A phenylalanine on a helix near the end of the target chain offers a binder a broad aromatic face, with aliphatic side chains nearby and charged ones beyond. The target is an XRE family transcriptional regulator from Paenibacillus, possibly a single domain of it, and its partner here is a helical minibinder of 94 residues.

Target sequence: MTFGERLKELREQRNMTQQDVAIAVNKSRTDIAGYETKGTSPNIETVRRLADLFKVSIDYMFGRTNDPYQLFTREEDMSPEQKNVIYRIAELIKNDLTKTDLISAIDFFEFLNQRNLQRKK

Starting binder: SDEDEEEMTIQILTALVLIKMAEDYKEDPDDEDNKAAAKSVIKQAKKYGVKLPKDPTGKQLLDAALKILDKIIDKFSQFPLLGRIARVMAAIIL

Predicted complex (target, then binder):
Amino acid sequence: MTFGERLKELREQRNMTQQDVAIAVNKSRTDIAGYETKGTSPNIETVRRLADLFKVSIDYMFGRTNDPYQLFTREEDMSPEQKNVIYRIAELIKNDLTKTDLISAIDFFEFLNQRNLQRKK
Amino acid sequence: SDEDEEEMTIQILTALVLIKMAEDYKEDPDDEDNKAAAKSVIKQAKKYGVKLPKDPTGKQLLDAALKILDKIIDKFSQFPLLGRIARVMAAIIL
């Protein structure tokens, strides 16, 4: 996946126009369009601003990783497999559970929480 | 202890589902399933001592769900890795 393809994907996932992104990183809409479609490379300062805007790593922006949330870069105790499980659970909640499933999950977690409180007593 | 870590995990999962529910309501407050989900957020905010106005907006519900997560992380500060995991998962969901 190219930088331009990743930029477009991130922008669309957040329901932002090219103009919205341009304002956020002090560029023109035409600059953003060029990054997305013409393969024009922004300077490192602009890449950093884009990564900060989308809360992803620079490596993710360039397609060097599929881990957009490199918030664990200081976690020496967590394997790539453990990180993947965490990301998949979060994405399950975000994308795959139905609204009925979400309500049922709250009821189930309340049951587990009450069970744990009784064990402590 | 293992019991405390399990308790934190269950409460984190609850808070993460509430964040998703609040975000869905914020995006489409007229949807009936989203209205039902909003009632769950309100109920849980009360249980965690998070104040909400009468008839809260989607933004107010989302802020409340995020405050619930903050309270859980603060209560279980002996597990800092779980707190960071929870914040990463919340960022993914949003």

All structures and binding effects here are computed rather than measured, and they may be mistaken.

In the starting model, binder helix 1 lies along the target's Leu102, Ile106 and that phenylalanine, Phe109, with its acidic end beside target Arg119 and Lys120. Helix 2 reaches target Lys99 and Glu110, while helix 4 covers a patch that includes target Phe72, Ile86 and Ala90. Each round makes one swap in the current lead, the best design so far.

## Round 1: E7W

Glu7, on binder helix 1, forms a salt bridge with target Lys120. With tryptophan in its place, predicted binding is about the same, and the starting design remains the current lead. Trp7 hydrogen-bonds to target Asn113 and rests against Leu117 and Lys120, so the new contacts may simply offset the lost ion pair.

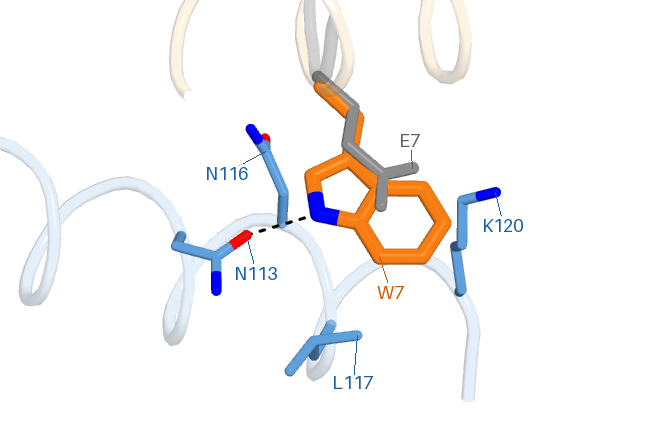
The E7W swap, with the old side chain in gray, the new one in orange, and target Asn113, Asn116, Leu117 and Lys120 in blue. The close-ups each come from a single predicted structure, whose polar contacts are dashed; only those that persist from model to model count as bonds in the text.

## Round 2: I92D

Aspartate replaces Ile92 of binder helix 4, which nestles against target Tyr69, Tyr87 and Ala90 while its backbone hydrogen-bonds to Lys94. The variant is a far poorer predicted binder and is dropped. It cannot be placed on the target with confidence. A likely cause is the cost of stripping water from a carboxylate to seat it on a largely nonpolar surface.

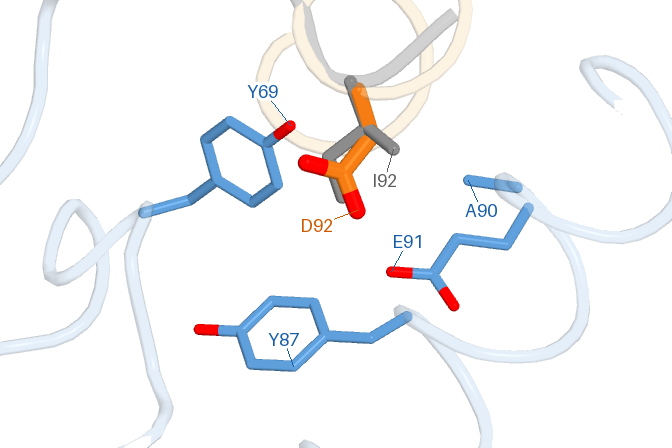
The I92D variant laid onto the earlier design's pose, beside target Tyr69, Tyr87, Ala90 and Glu91.

## Round 3: M21G

Met21, on binder helix 1, spans the target's Leu102, Ile103 and Ile106. Glycine removes the side chain and gives a far poorer predicted binder, which is not kept. No dependable model of the complex emerges. Glycine probably leaves the hydrophobic cluster uncovered and may also loosen the helix, effects that this swap cannot separate.

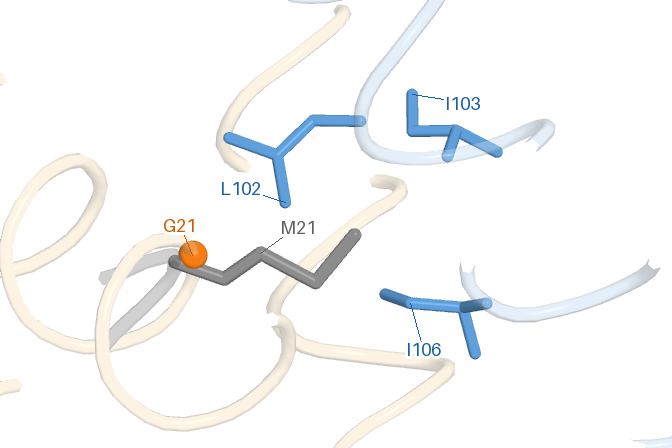
The M21G swap with target Leu102, Ile103 and Ile106.

## Round 4: I92V

Binder Ile92, the neighbor of target Tyr69, Tyr87 and Ala90, now becomes valine. The result is a comparable predicted binder, and isoleucine stays. Val92 loses Tyr69 but keeps the other packing and the backbone hydrogen bond to target Lys94. Set beside the aspartate result, this suggests that nonpolar character matters more here than the reach of one extra carbon.

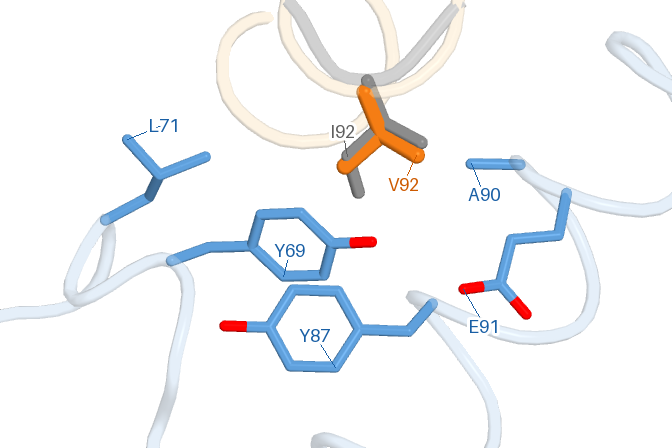
The I92V swap among target Tyr69, Leu71, Tyr87, Ala90 and Glu91.

## Round 5: L16I

Leu16 of binder helix 1, which only grazes target Ile93, changes to its isomer isoleucine. Predicted binding holds level, so the current lead stands. Binder Ile16 and Val17 now both settle against target Ile93, while the binder's own Ile93 trades contact with target Ala90 for Lys94. The packing seems to be redistributed without net benefit.

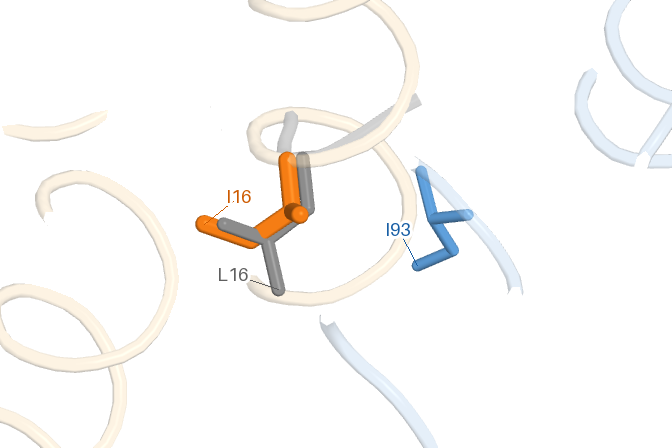
The L16I swap next to target Ile93.

## Round 6: K20M

Lys20, on binder helix 1, lays its chain against target Ile93, Lys94 and Leu102 and donates a hydrogen bond to the backbone of Lys94. Swapping it for methionine makes a poorer predicted binder, and lysine is retained. Met20 still meets target Ile93 and Lys94, but both the hydrogen bond and the Leu102 contact are gone. Lysine apparently suits this spot by pairing a hydrocarbon stem with a polar tip, and methionine imitates only the stem.

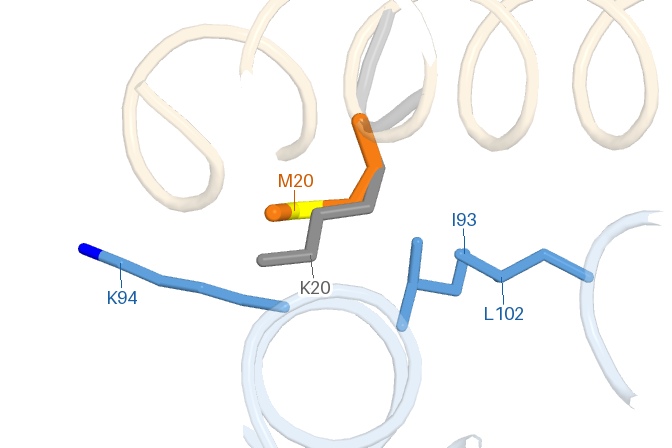
The K20M swap, with the old binder laid onto the new pose, near target Ile93, Lys94 and Leu102.

## Round 7: E3L

Leucine replaces Glu3, which sits at the start of binder helix 1 and has no lasting contact with the target. This design is a better predicted binder and becomes the current lead. Leu3 leans on target Arg119 and Lys120, and its backbone hydrogen-bonds to Asn116. Arginine and lysine carry their charges on long aliphatic stems, and covering these plausibly extends the interface while neighboring binder acids attend to the charges.

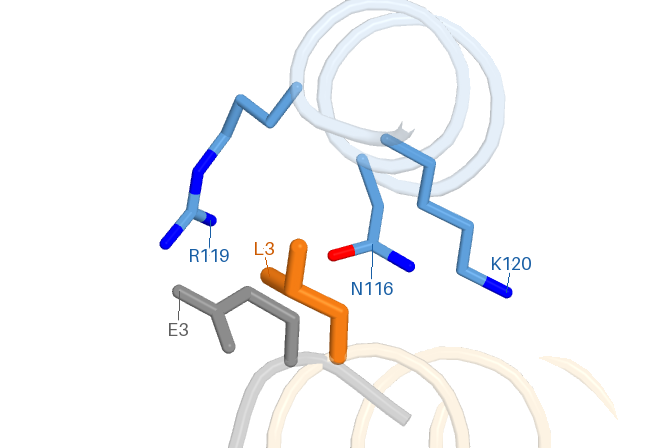
The E3L swap with target Asn116, Arg119 and Lys120.

## Round 8: A91R

Ala91, on binder helix 4, makes no consistent target contact. With arginine there, the design is neither a better nor a poorer predicted binder, and the swap is set aside. Arg91 finds no regular partner either, which probably explains the indifference. Elsewhere, the hydrogen bond from binder Gln44 to target Glu110 disappears at no evident cost.

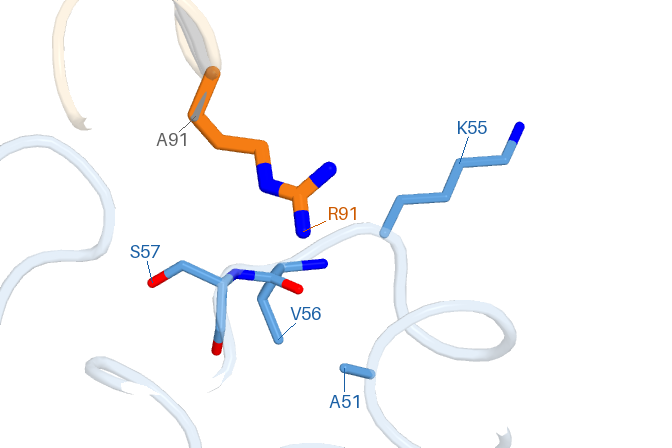
The A91R swap, with the old binder laid onto the new pose, and target Ala51, Lys55, Val56 and Ser57.

## Round 9: D24L

Asp24 of binder helix 1, salt-bridged to target Lys99, becomes leucine. The predicted binding hardly moves, and aspartate stays. Leu24 just brushes target Lys99 and Leu102, and binder Gln44 again loses its hydrogen bond to target Glu110. Binder Asp31, however, takes up a salt bridge with target Lys99, so one acid may be standing in for another.

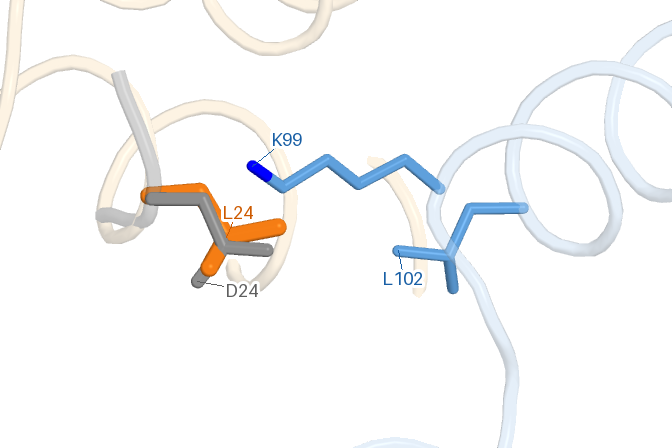
The D24L swap beside target Lys99 and Leu102.

## Round 10: K43Y

Tyrosine takes the place of Lys43, a residue of binder helix 2 with no stable partner on the target. The variant is an equivalent predicted binder and is not adopted. Tyr43 also fails to engage, and an aromatic ring presumably adds little without a surface to cover. Binder Leu81 regains a contact with target Met78 that the starting model also has.

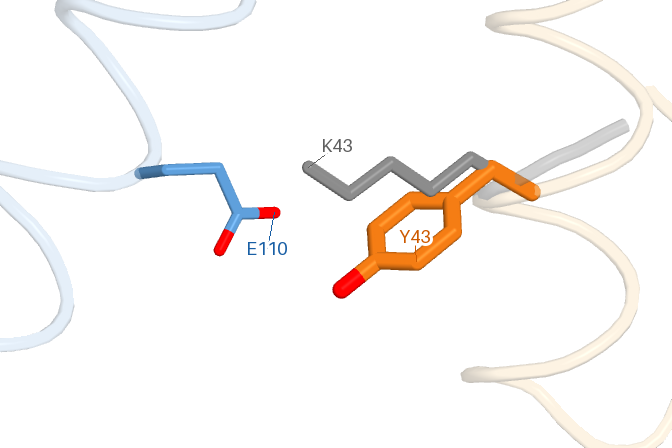
The K43Y swap with target Glu110.

## Round 11: I10E

Ile10, on binder helix 1, fits against the target's Phe109, Leu112 and Asn113. Glutamate at this position yields a far poorer predicted binder, so the current lead is unchanged. The variant's placement is too uncertain for its contacts to be read. As at binder position 92, the probable trouble is a charge forced onto a hydrophobic patch, here the face of the phenylalanine and the adjoining leucine.

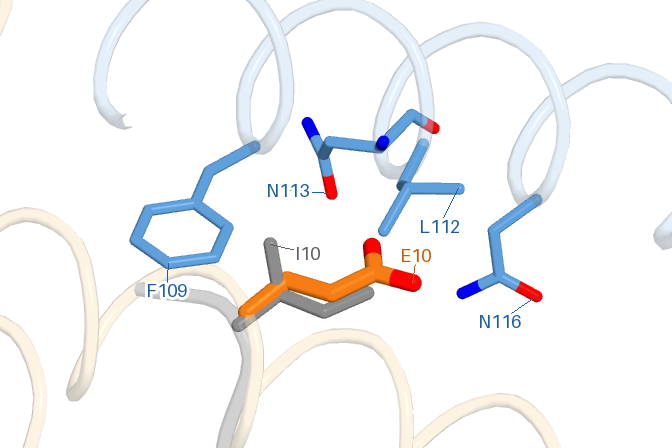
The I10E swap with target Phe109, Leu112, Asn113 and Asn116.

## Round 12: E7K

This swap reverses the charge of binder Glu7, the salt-bridge partner of target Lys120. The design is a poorer predicted binder and is discarded. Lys7 lies against target Asn116. Binder Asp4 loses its own bridge to Lys120, and binder Leu3 leaves that lysine and exchanges its hydrogen bond to Asn116 for simple packing. Since tryptophan is tolerated at position 7, losing glutamate is unlikely to be the whole story. Repulsion from the target's basic end probably unsettles the neighbors too.

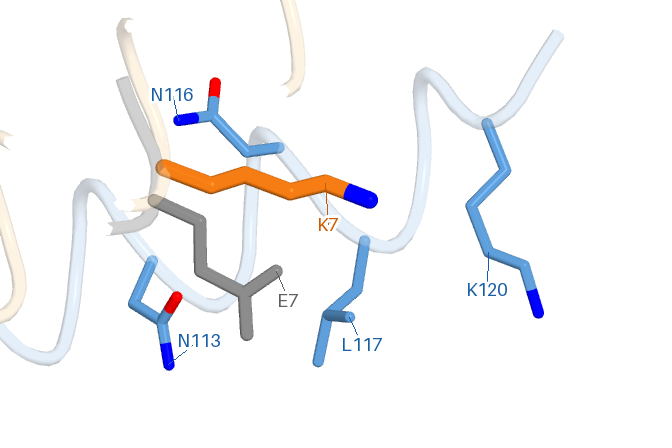
The E7K swap near target Asn113, Asn116, Leu117 and Lys120.

## Round 13: A37L

Ala37, on binder helix 2, scarcely reaches target Ile103. Enlarging it to leucine produces a better predicted binder, which takes over as the current lead and carries Leu3 with it. Leu37 presses against target Lys99, Leu102 and Ile103, likely filling space beside the cluster that binder Met21 covers. That appears to outweigh the loss of binder Asn34's packing against target Lys99 and of binder Leu3's hydrogen bond to target Asn116.

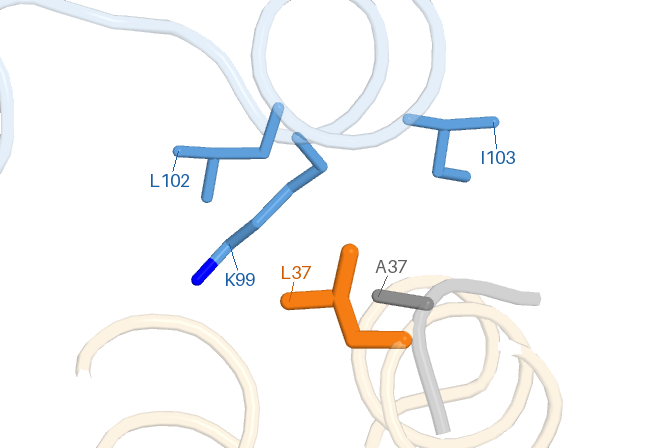
The A37L swap with target Lys99, Leu102 and Ile103.

## Round 14: E27K

Glu27 of binder helix 1 has no persistent target contact and is changed to lysine. As a predicted binder the variant matches the current lead, which stays in place. Lys27 is likewise unengaged, suggesting that charge matters little this far from the target. Binder Leu3 recovers its backbone hydrogen bond to target Asn116, a distant change with no obvious link to the swap.

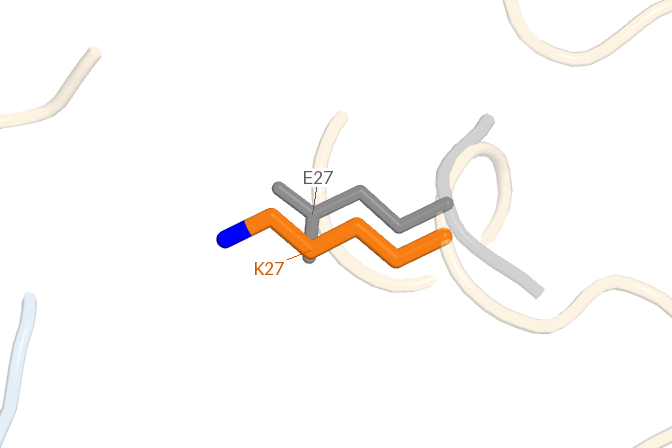
The E27K swap, with no target residue near enough to be drawn.

## Round 15: D33E

Asp33, on binder helix 2, rests against target Lys99. Lengthening it to glutamate leaves predicted binding much as it is, and the swap is not carried forward. Glu33 touches the same lysine and bears the same charge, so the extra methylene seems to offer the target nothing new.

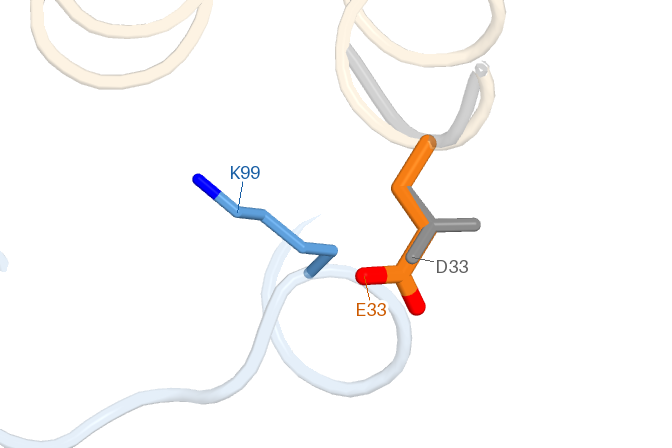
The D33E swap beside target Lys99.

## Round 16: A36E

Glutamate replaces Ala36 of binder helix 2, which makes only glancing contact with target Ile103. The outcome is a similar predicted binder, and alanine remains. Glu36 is just as marginal to that isoleucine. At the rim of the interface its carboxylate can presumably stay in water, unlike one at binder position 10 or 92.

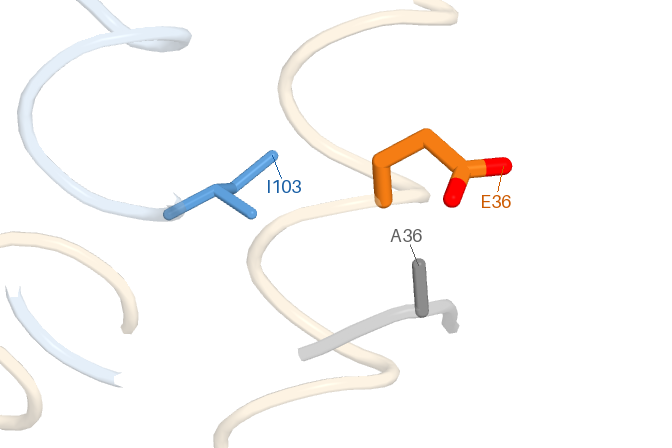
The A36E swap with target Ile103.

## Round 17: M89Y

Met89, on binder helix 4, sits among target Ile86, Ile89 and Ala90. With tyrosine there, the design is a far poorer predicted binder and is rejected. Tyr89 touches the same residues, but binder Arg84 loses a salt bridge with target Glu76, and binder Ile85 parts from target Phe72. The local contacts alone do not explain so large a drop. One possibility is that the rigid ring cannot mold to the surface as methionine does and nudges the helix out of place.

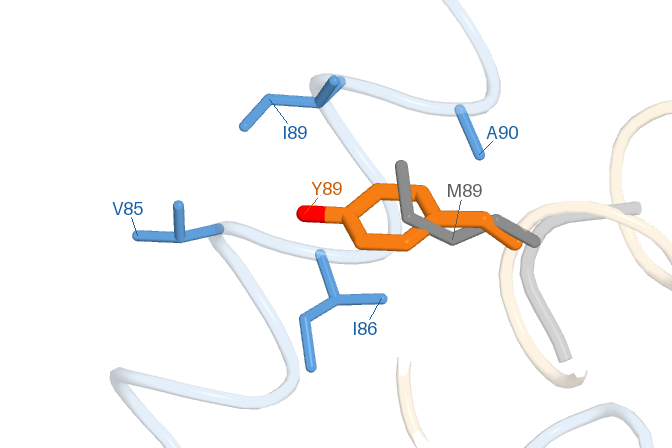
The M89Y swap among target Val85, Ile86, Ile89 and Ala90.

## Round 18: L18H

Leu18 of binder helix 1, in contact with target Ile106, becomes histidine. Predicted binding is essentially unchanged, and leucine is kept. His18 still meets that isoleucine. Binder Leu3 regains its hydrogen bond to target Asn116, while binder Leu37 and Gln44 lose touch with target Leu102 and Ile106, respectively. Position 18 may be exposed enough to accept a more polar ring.

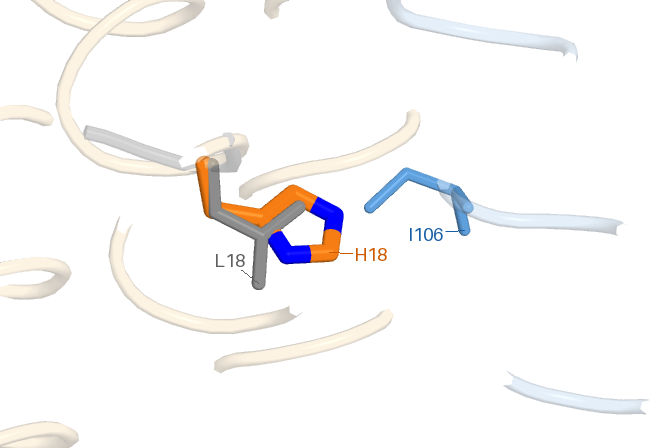
The L18H swap next to target Ile106.

## What the target asks of a binder

The best design overall is the one from round 13, which combines E3L and A37L. It is a far better predicted binder than the starting design, and its interface is modelled with confidence.

Final binder: SDLDEEEMTIQILTALVLIKMAEDYKEDPDDEDNKALAKSVIKQAKKYGVKLPKDPTGKQLLDAALKILDKIIDKFSQFPLLGRIARVMAAIIL

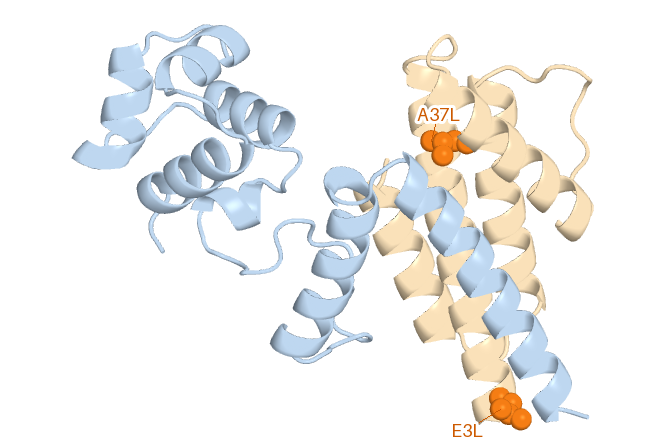
The final complex, with the target in pale blue, the binder in pale orange, and the changed side chains, Leu3 and Leu37, as orange spheres.

The predictions favor nonpolar side chains on the target's hydrophobic patches. Binder Ile10 covers target Phe109 and Leu112, and binder Met21 covers target Leu102, Ile103 and Ile106, with leucine preferred to alanine at nearby binder position 37. On helix 4, position 89 favors flexible methionine over tyrosine, and position 92 accepts either isoleucine or valine against target Tyr87 and Ala90.

Around this core, the models prefer lysine at binder position 20, where it both packs and hydrogen-bonds to the backbone of target Lys94. At the target's Arg119 and Lys120, they favor a binder leucine at position 3 beside the existing acids, although position 7 also tolerates tryptophan. Binder positions 16, 18, 24, 27, 33, 36, 43 and 91 each absorb the one swap tried there with little predicted effect.

The predictions argue against an acid at binder position 10 or 92, glycine at 21, tyrosine at 89 and, less severely, methionine at 20 or a positive charge at 7. Their gains come from leaving the core intact and adding aliphatic contact where the binder lies close to the target but hardly engages it.